# A three-helix minibinder against sunflower Cullin

The starting design is a 71-residue minibinder whose three helices lie against a largely helical surface of Cullin from Helianthus annuus. All structures and outcomes here are computed predictions, with nothing measured at the bench.

Target, possibly a single domain: MKDIIKMLMDLGPSVYQQVFEQPFLDASATFYRGESQRLIECCCNCGEYLKKTEKCLNEEIDRVVCYLDAKSEVKVTNVVEKEMIESQMNCLVHMENSGLVDMVIEDKYDDLAWIYNFFRRLPNGLSVIRDAMTSHIRETGKQLVIDPEQVKDPVEFVQRLLEEKINMIKSSILRLTTIRRFKTL

Starting binder: SARERLEELIDDMALAILFGHPEDARRALEEMNAVLLSQFPEGSEQYEEAKSLIKYKADIVEELIRERLAQ

Here is the predicted structure of the unmutated complex.
């Protein structure tokens, strides 16, 4: 394999890209699309799915380091992230018993950091997280209703919105701490 | 609009704190501060009011970051 890649690169980057890289990326996309569907159907929980995706990313990086041109790394990791995470974002955050809200309720701080790190790099990833968190807060407690159109002063607008978000974070952290205390009793 | 951008940045900051990503939280806060201050002439009463809010809220945000990371 490595000797063949060297030969293609010697003929030029365009030859490597057309003869090997593009067919490889296309095959990888097909494989990970199928793998994603299999894992979703096979009762994978969200945390385990994310760990599997990380393993896939590391294996692809190792393959590039060992056998391929270094510039292929970003391209293949983008394929994995697109097929495993981007295409499944709504499914992952709403997964029964292991989705985003379940992670918050069950003190899964490591899983929260994992899902954020995957989603923050993807189109609309943070929007999906934001929407899911907004729905959760509305369902679990009262929110102060602030009419932004009534607040003319930009400084007052920022102050009120910050206070709202700070209170939301404190309530989430306090509730997580309370759940943890009950679980250890 | 500046208002929409401020709201987006505040939301991004809040998510980053809750999900344990302090670098994104600080980046969102710094950008929010820049957008807010840009709304007023330097030396105006509103500019100084904005600076006071920024200083006060920065301490609160850092405390929330510490509390989250301790979880």
């Amino acid at each position: 394999m490595k000797d063949i890649i060297k030969m293609l690169m010697d003929l030029g980057p365009s030859v490597y890209q057309q003869v090997f890289e593009q067919p490889f990326l296309d095959a990888s996309a097909t494989f990970y699309r199928g793998e994603s569907q299999r894992l979703i159907e096979c009762c994978c929980n969200c945390g385990e799915y994310l760990k599997k995706t990380e393993k896939c990313l590391n294996e692809e990086i190792d393959r590039v380091v060992c056998y391929l041109d270094a510039k292929s790394e970003v391209k293949v990791t983008n394929v994995v992230e697109k097929e495993m995470i981007e295409s499944q974002m709504n499914c992952l955050v709403h997964m029964e018993n292991s989705g985003l809200v379940d992670m918050v309720i069950e003190d899964k701080y490591d899983d929260l950091a994992w899902i954020y790190n995957f989603f923050r790099r993807l189109p609309n990833g943070l929007s999906v997280i934001r929407d899911a968190m907004t729905s959760h807060i509305r369902e679990t407690g009262k929110q102060l209703v602030i009419d932004p159109e009534q607040v003319k002063d930009p400084v007052e607008f920022v102050q009120r919105l910050l206070e709202e978000k700070i209170n939301m974070i404190k309530s989430s952290i306090l509730r997580l701490t309370t759940i943890r205390r009950f679980k250890t009793l | 609009s500046a208002r929409e951008r401020l709201e987006e940045l505040i939301d991004d900051m809040a998510l980053a704190i809750l999900f344990g990503h302090p670098e994104d939280a600080r980046r969102a806060l710094e950008e929010m501060n820049a957008v807010l201050l840009s709304q007023f002439p330097e030396g105006s009463e509103q500019y100084e009011e904005a600076k006071s809010l920024i200083k006060y809220k920065a301490d609160i945000v850092e405390e929330l970051i510490r509390e989250r990371l301790a979880q």

On binder helix 1, Phe19 sits among target Leu100, Leu112, Ile115, Tyr116, Ile129 and Met133, while Asp11 and Asp12 form salt bridges to target Lys165 and Arg130. Hydrophobic side chains from all three helices cover a strip running from target Val155 through Val158 and Leu162 to Ile169. Each variant is built on the incumbent, the best design so far, and compared with it.

## F19Y + E49D

Binder Phe19, in its hydrophobic pocket, gains a hydroxyl, and Glu49, which touches target Val155 near the like-charged Asp153, is shortened. The variant comes out far behind in the prediction and has no reliable placement. Burying a hydroxyl may be costly, though E49D could contribute.

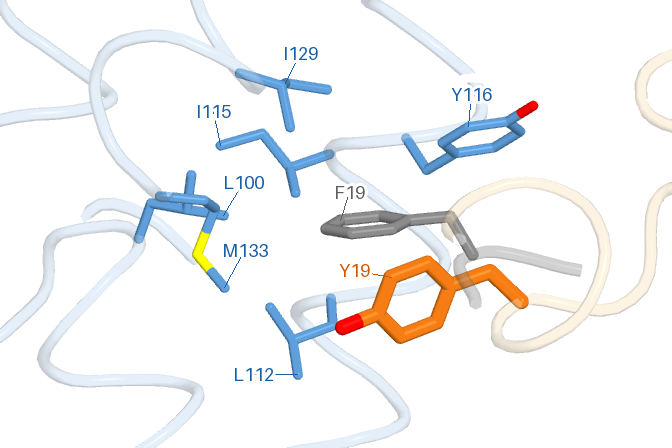
F19Y among target Leu112, Tyr116 and Met133, with the old side chain gray, the new one orange and target residues blue. These views use one predicted model apiece and draw its polar contacts as dashes; the discussion ignores those that don't recur across predictions.

## F19M + R68F

Methionine replaces the pocket-filling Phe19, and phenylalanine replaces binder Arg68, which rests against target Tyr109. The prediction puts this pair well behind the incumbent. No convincing complex forms. Perhaps a flexible thioether cannot stand in for a flat ring, but the lost arginine confounds that reading.

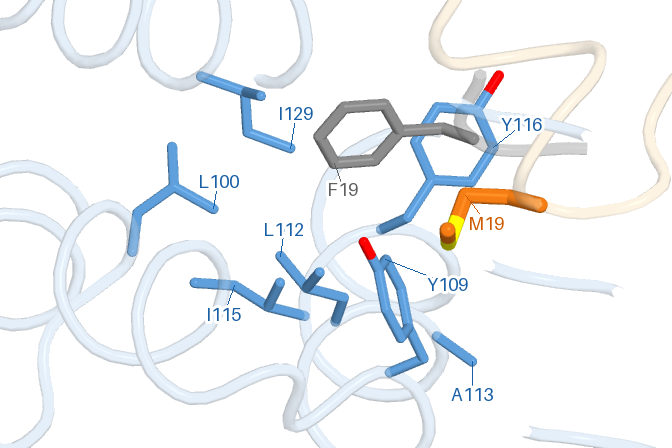
F19M with target Leu100, Leu112, Ile115 and Tyr116.

## R3E + F19R

Binder Arg3, which hydrogen-bonds to the backbone of target Pro148 and Val151 and leans on Phe157, reverses its charge, while the pocket residue Phe19 becomes arginine. This falls far behind, with its docking uncertain. Glutamate cannot donate those hydrogen bonds, and a charge probably suits the greasy pocket poorly.

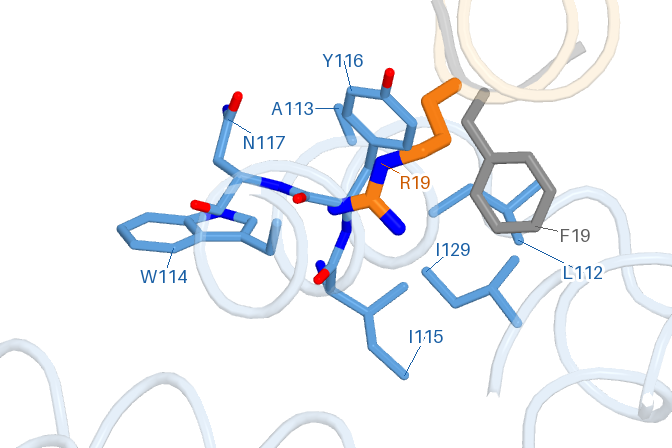
F19R overlaid on the earlier design's pose, near target Leu112, Ile115 and Tyr116.

## A14Y + H21N

Binder Ala14, touching target Lys165 and Ile169, grows into tyrosine. In the following loop, asparagine replaces His21, which contacts target Tyr116 and Arg120 and hydrogen-bonds to Asn117. The variant comes out far ahead in the prediction, and both mutations are carried forward.

Tyr14 keeps the alanine's partners and also reaches target Ile137 and Met168, while binder Leu15 picks up target Met133. Asn21 retains only Tyr116. Since the loop loses contacts, the ring filling spare hydrophobic space is the likelier source of the gain, although neither mutation is tested alone.

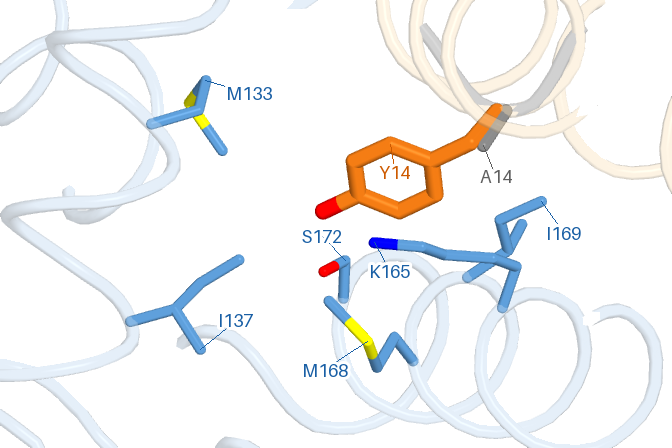
A14Y with target Ile137, Lys165, Met168 and Ile169.

## L15R + A16G

Arginine replaces binder Leu15, now lying against target Arg130 and Met133, and glycine replaces Ala16, which only grazes target Tyr116. The result trails the new incumbent by a wide margin and cannot be placed with confidence. Arg15 may repel Arg130, and glycine may loosen helix 1.

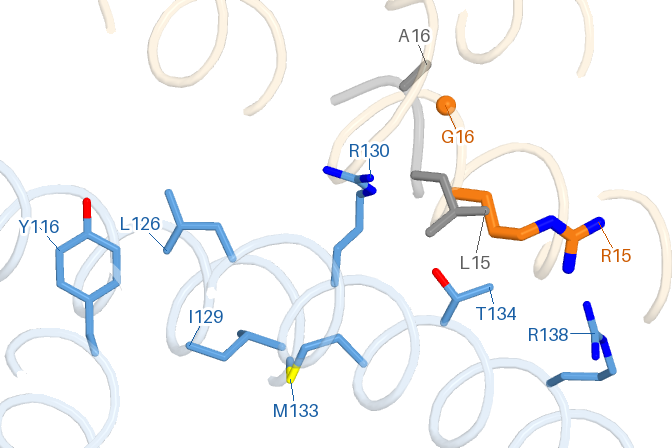
L15R + A16G near target Tyr116, Arg130 and Met133.

## L15W + A16V

The same binder positions now grow: Leu15, on target Arg130 and Met133, to tryptophan, and Ala16, at the edge of target Tyr116, to valine. This pair also lands far behind, without a dependable pose. The indole could be too bulky, and β-branched valine is a poorer helix former than alanine.

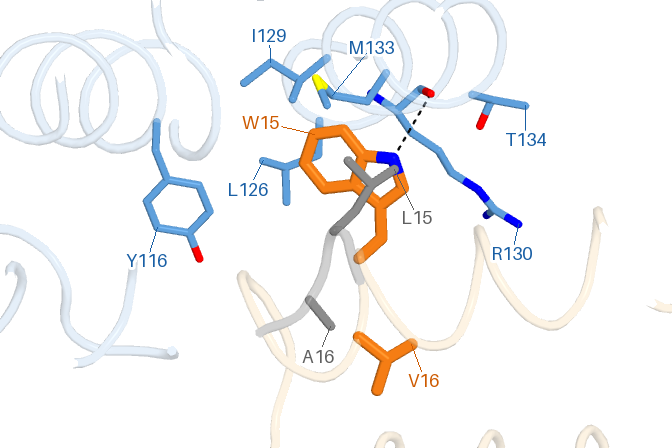
L15W + A16V near target Tyr116, Ile129, Arg130 and Met133.

## D11Y + K57Y

Tyrosines replace binder Asp11, salt-bridged to target Lys165, and binder Lys57, which lies across target Leu162 and pairs with Glu163. In the prediction, the variant drops far behind.

Here the complex can still be read. Tyr11 touches target Arg130 and Lys165, and Tyr57 meets Leu162 and Ile166 and hydrogen-bonds to Glu163. Both salt bridges are gone, however, and binder Phe19 and Leu36 lose target Leu100 and Val155, respectively. The added packing apparently does not repay the lost charge pairing and altered fit.

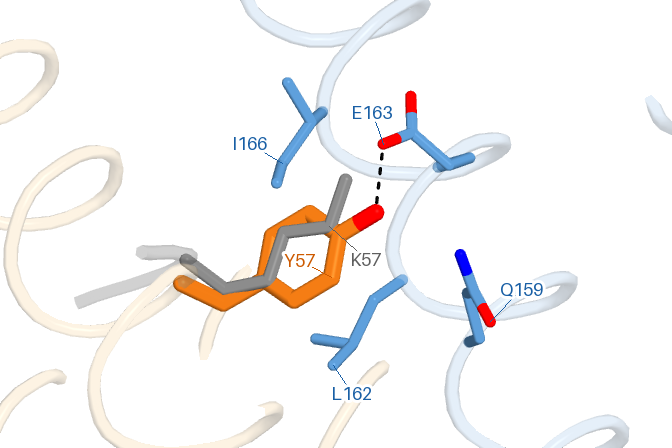
K57Y with target Leu162, Glu163 and Ile166.

## D11E + D12E

Binder Asp11 and Asp12, the partners of target Lys165 and Arg130, each lengthen by a methylene. The variant comes out a long way behind, with no trustworthy arrangement of the two chains. The charges are unchanged, so the reach of one acid, or of the two together, may be the trouble.

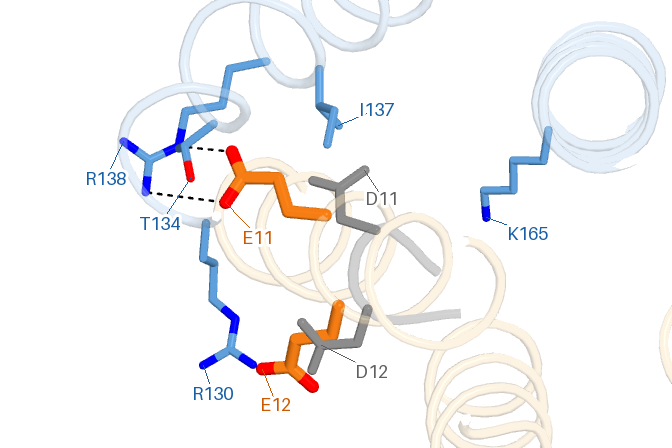
D11E + D12E with target Arg130 and Lys165.

## D24N + Q46E

Binder Asp24, which hydrogen-bonds to target Tyr116 and pairs with Arg120, loses its charge. Gln46, at the fringe of target Asp153 and Val155, gains one. The incumbent stays far ahead, and the variant's position is unresolved. Plausibly, removing a salt bridge and adding an acid near Asp153 both count against it.

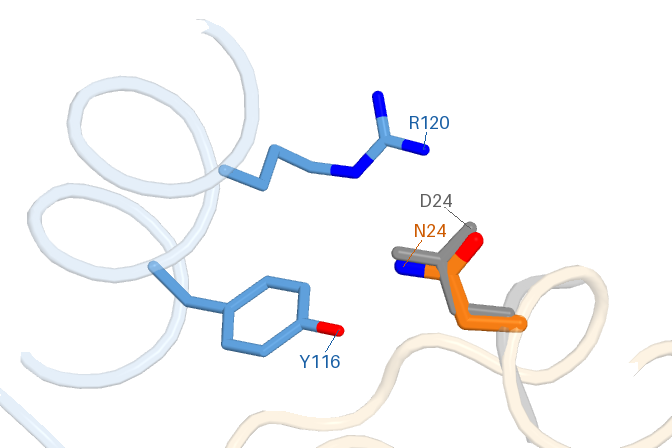
D24N overlaid on the earlier design's pose, beside target Tyr116 and Arg120.

## L53V + L64E

On binder helix 3, valine replaces Leu53, which covers target Val155, Val158 and Gln159, and glutamate replaces Leu64, which covers Ile166, Ile169 and Lys170. The prediction leaves this variant far behind and gives no clear docking. Valine may fall short of the strip, while glutamate would put a charge against isoleucines, even with Lys170 nearby.

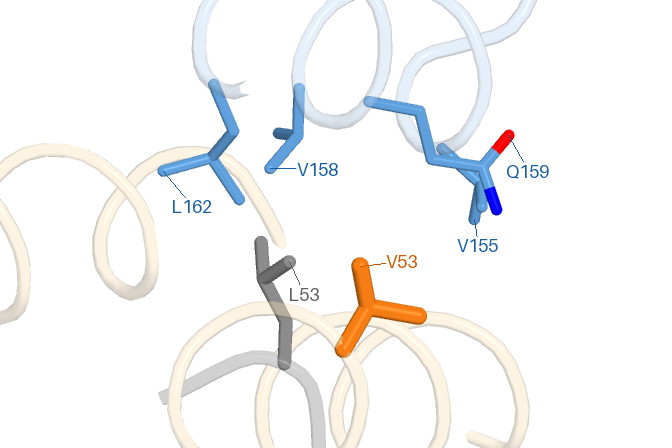
L53V with target Val155, Val158 and Gln159.

## E7D + Y14A

Binder Glu7, lying on target Leu161, is shortened, and Tyr14, among target Ile137, Lys165, Met168 and Ile169, reverts to alanine. The pair finishes far behind, lacking a credible pose. That fits a useful role for the ring, though Asp7 may also reach Leu161 less well.

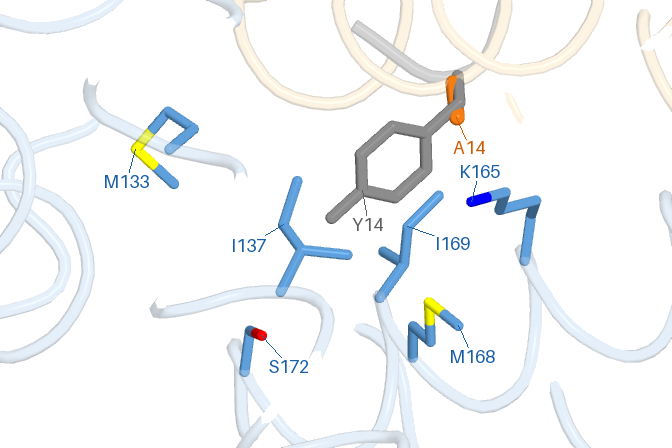
Y14A with target Ile137, Met168 and Ile169.

## Y14A + F19R

Two binder aromatics change together: Tyr14, beside target Ile137 and Met168, becomes alanine, and Phe19, in the pocket around target Leu112, becomes arginine. This comes out far behind, and no interface is reliably modelled. Helix 1 presumably loses much of its hydrophobic anchoring.

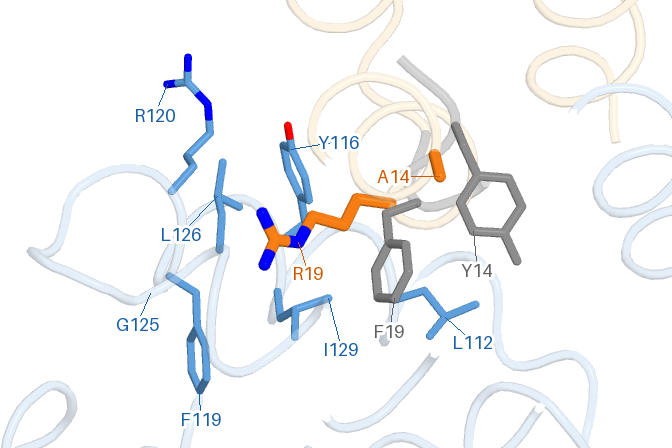
Y14A + F19R overlaid on the earlier design's pose, with target Leu112, Tyr116 and Ile129.

## A50W + R68L

Tryptophan replaces binder Ala50, which just brushes target Val155. Leucine replaces Arg68, which in the incumbent lies against target Tyr109 and hydrogen-bonds to its backbone. The variant is left far behind, its placement in doubt. Leucine cannot make that hydrogen bond, and tryptophan may crowd the interface.

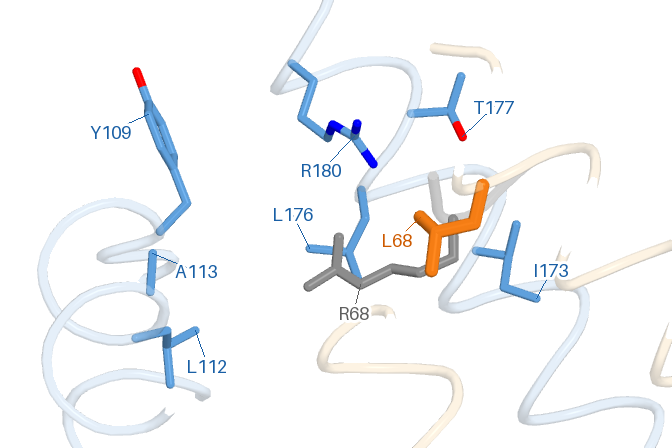
R68L with target Tyr109, Ile173 and Arg180.

## Y14A + D24E

Binder Tyr14 gives up the ring that reaches target Ile137 and Met168, while Asp24, the partner of target Tyr116 and Arg120, lengthens. The prediction places the variant far behind, with no settled pose. Every variant carrying Y14A has fared this way, which points toward the tyrosine, but each has a second mutation, and Glu24 could overshoot its partners.

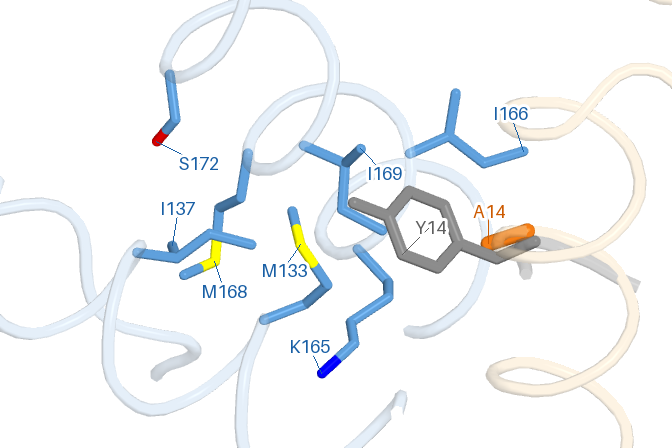
Y14A with target Ile137, Lys165, Ile166 and Met168.

## D11E + E49Q

Binder Asp11, paired with target Lys165, becomes glutamate, and Glu49, on target Val155 near Asp153, becomes neutral glutamine. This variant comes out ahead in the prediction, and both mutations are kept.

Glu11 holds the salt bridge and also touches target Arg130. Gln49 makes only glancing contact but removes the like-charge pairing with Asp153, and binder Arg3 gains a hydrogen bond to the backbone of target Lys152. Either mutation could supply the gain. Because Glu11 is tolerated here, the D11E + D12E result more likely reflects Glu12 or the combination.

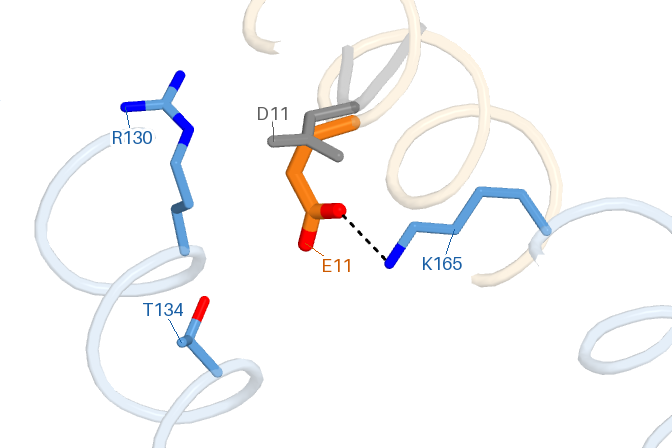
D11E with target Arg130, Thr134 and Lys165.

## A14Y + H21N + D11E + E49Q

The best design overall carries these four mutations and comes out far ahead of the start, with a confidently predicted interface.

Final binder: SARERLEELIEDMYLAILFGNPEDARRALEEMNAVLLSQFPEGSEQYEQAKSLIKYKADIVEELIRERLAQ

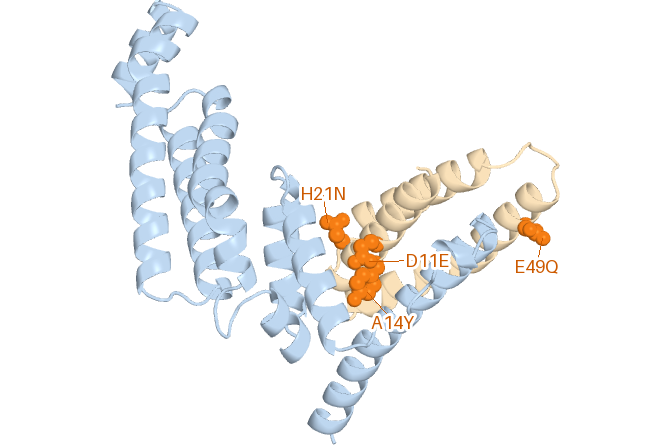
The final complex, with the target pale blue, the binder pale orange and the side chains changed by D11E, A14Y, H21N and E49Q as orange spheres.

## What this target wants

The predictions favor two aromatic anchors on binder helix 1: phenylalanine at 19, in the pocket around target Leu112 and Tyr116, and tyrosine at 14, reaching target Ile137 and Met168. Between them, position 15 suits a medium-sized hydrophobic residue. Binder Leu6, Ile10, Met32, Leu36, Leu53, Ile60 and Leu64 keep the strip from target Val155 to Ile169 covered.

Around this core, the favored designs match the target's charges. Acids at binder 11, 12 and 24 meet target Lys165, Arg130 and Arg120, and binder Lys57 meets target Glu163. Either acid serves at 11, while aspartate is the safer choice at 12 and 24. Arginines at binder 3 and 68 supply hydrogen bonds to the target backbone, and neutral residues at 46 and 49 appear to suit the neighborhood of target Asp153.

Since the mutations all come in pairs, these preferences are inferences. On that footing, avoid polar or flexible replacements for Phe19, shrinking Tyr14, placing charge on the hydrophobic strip, trading salt bridges for aromatic packing, and forcing tryptophan into binder positions 15 or 50.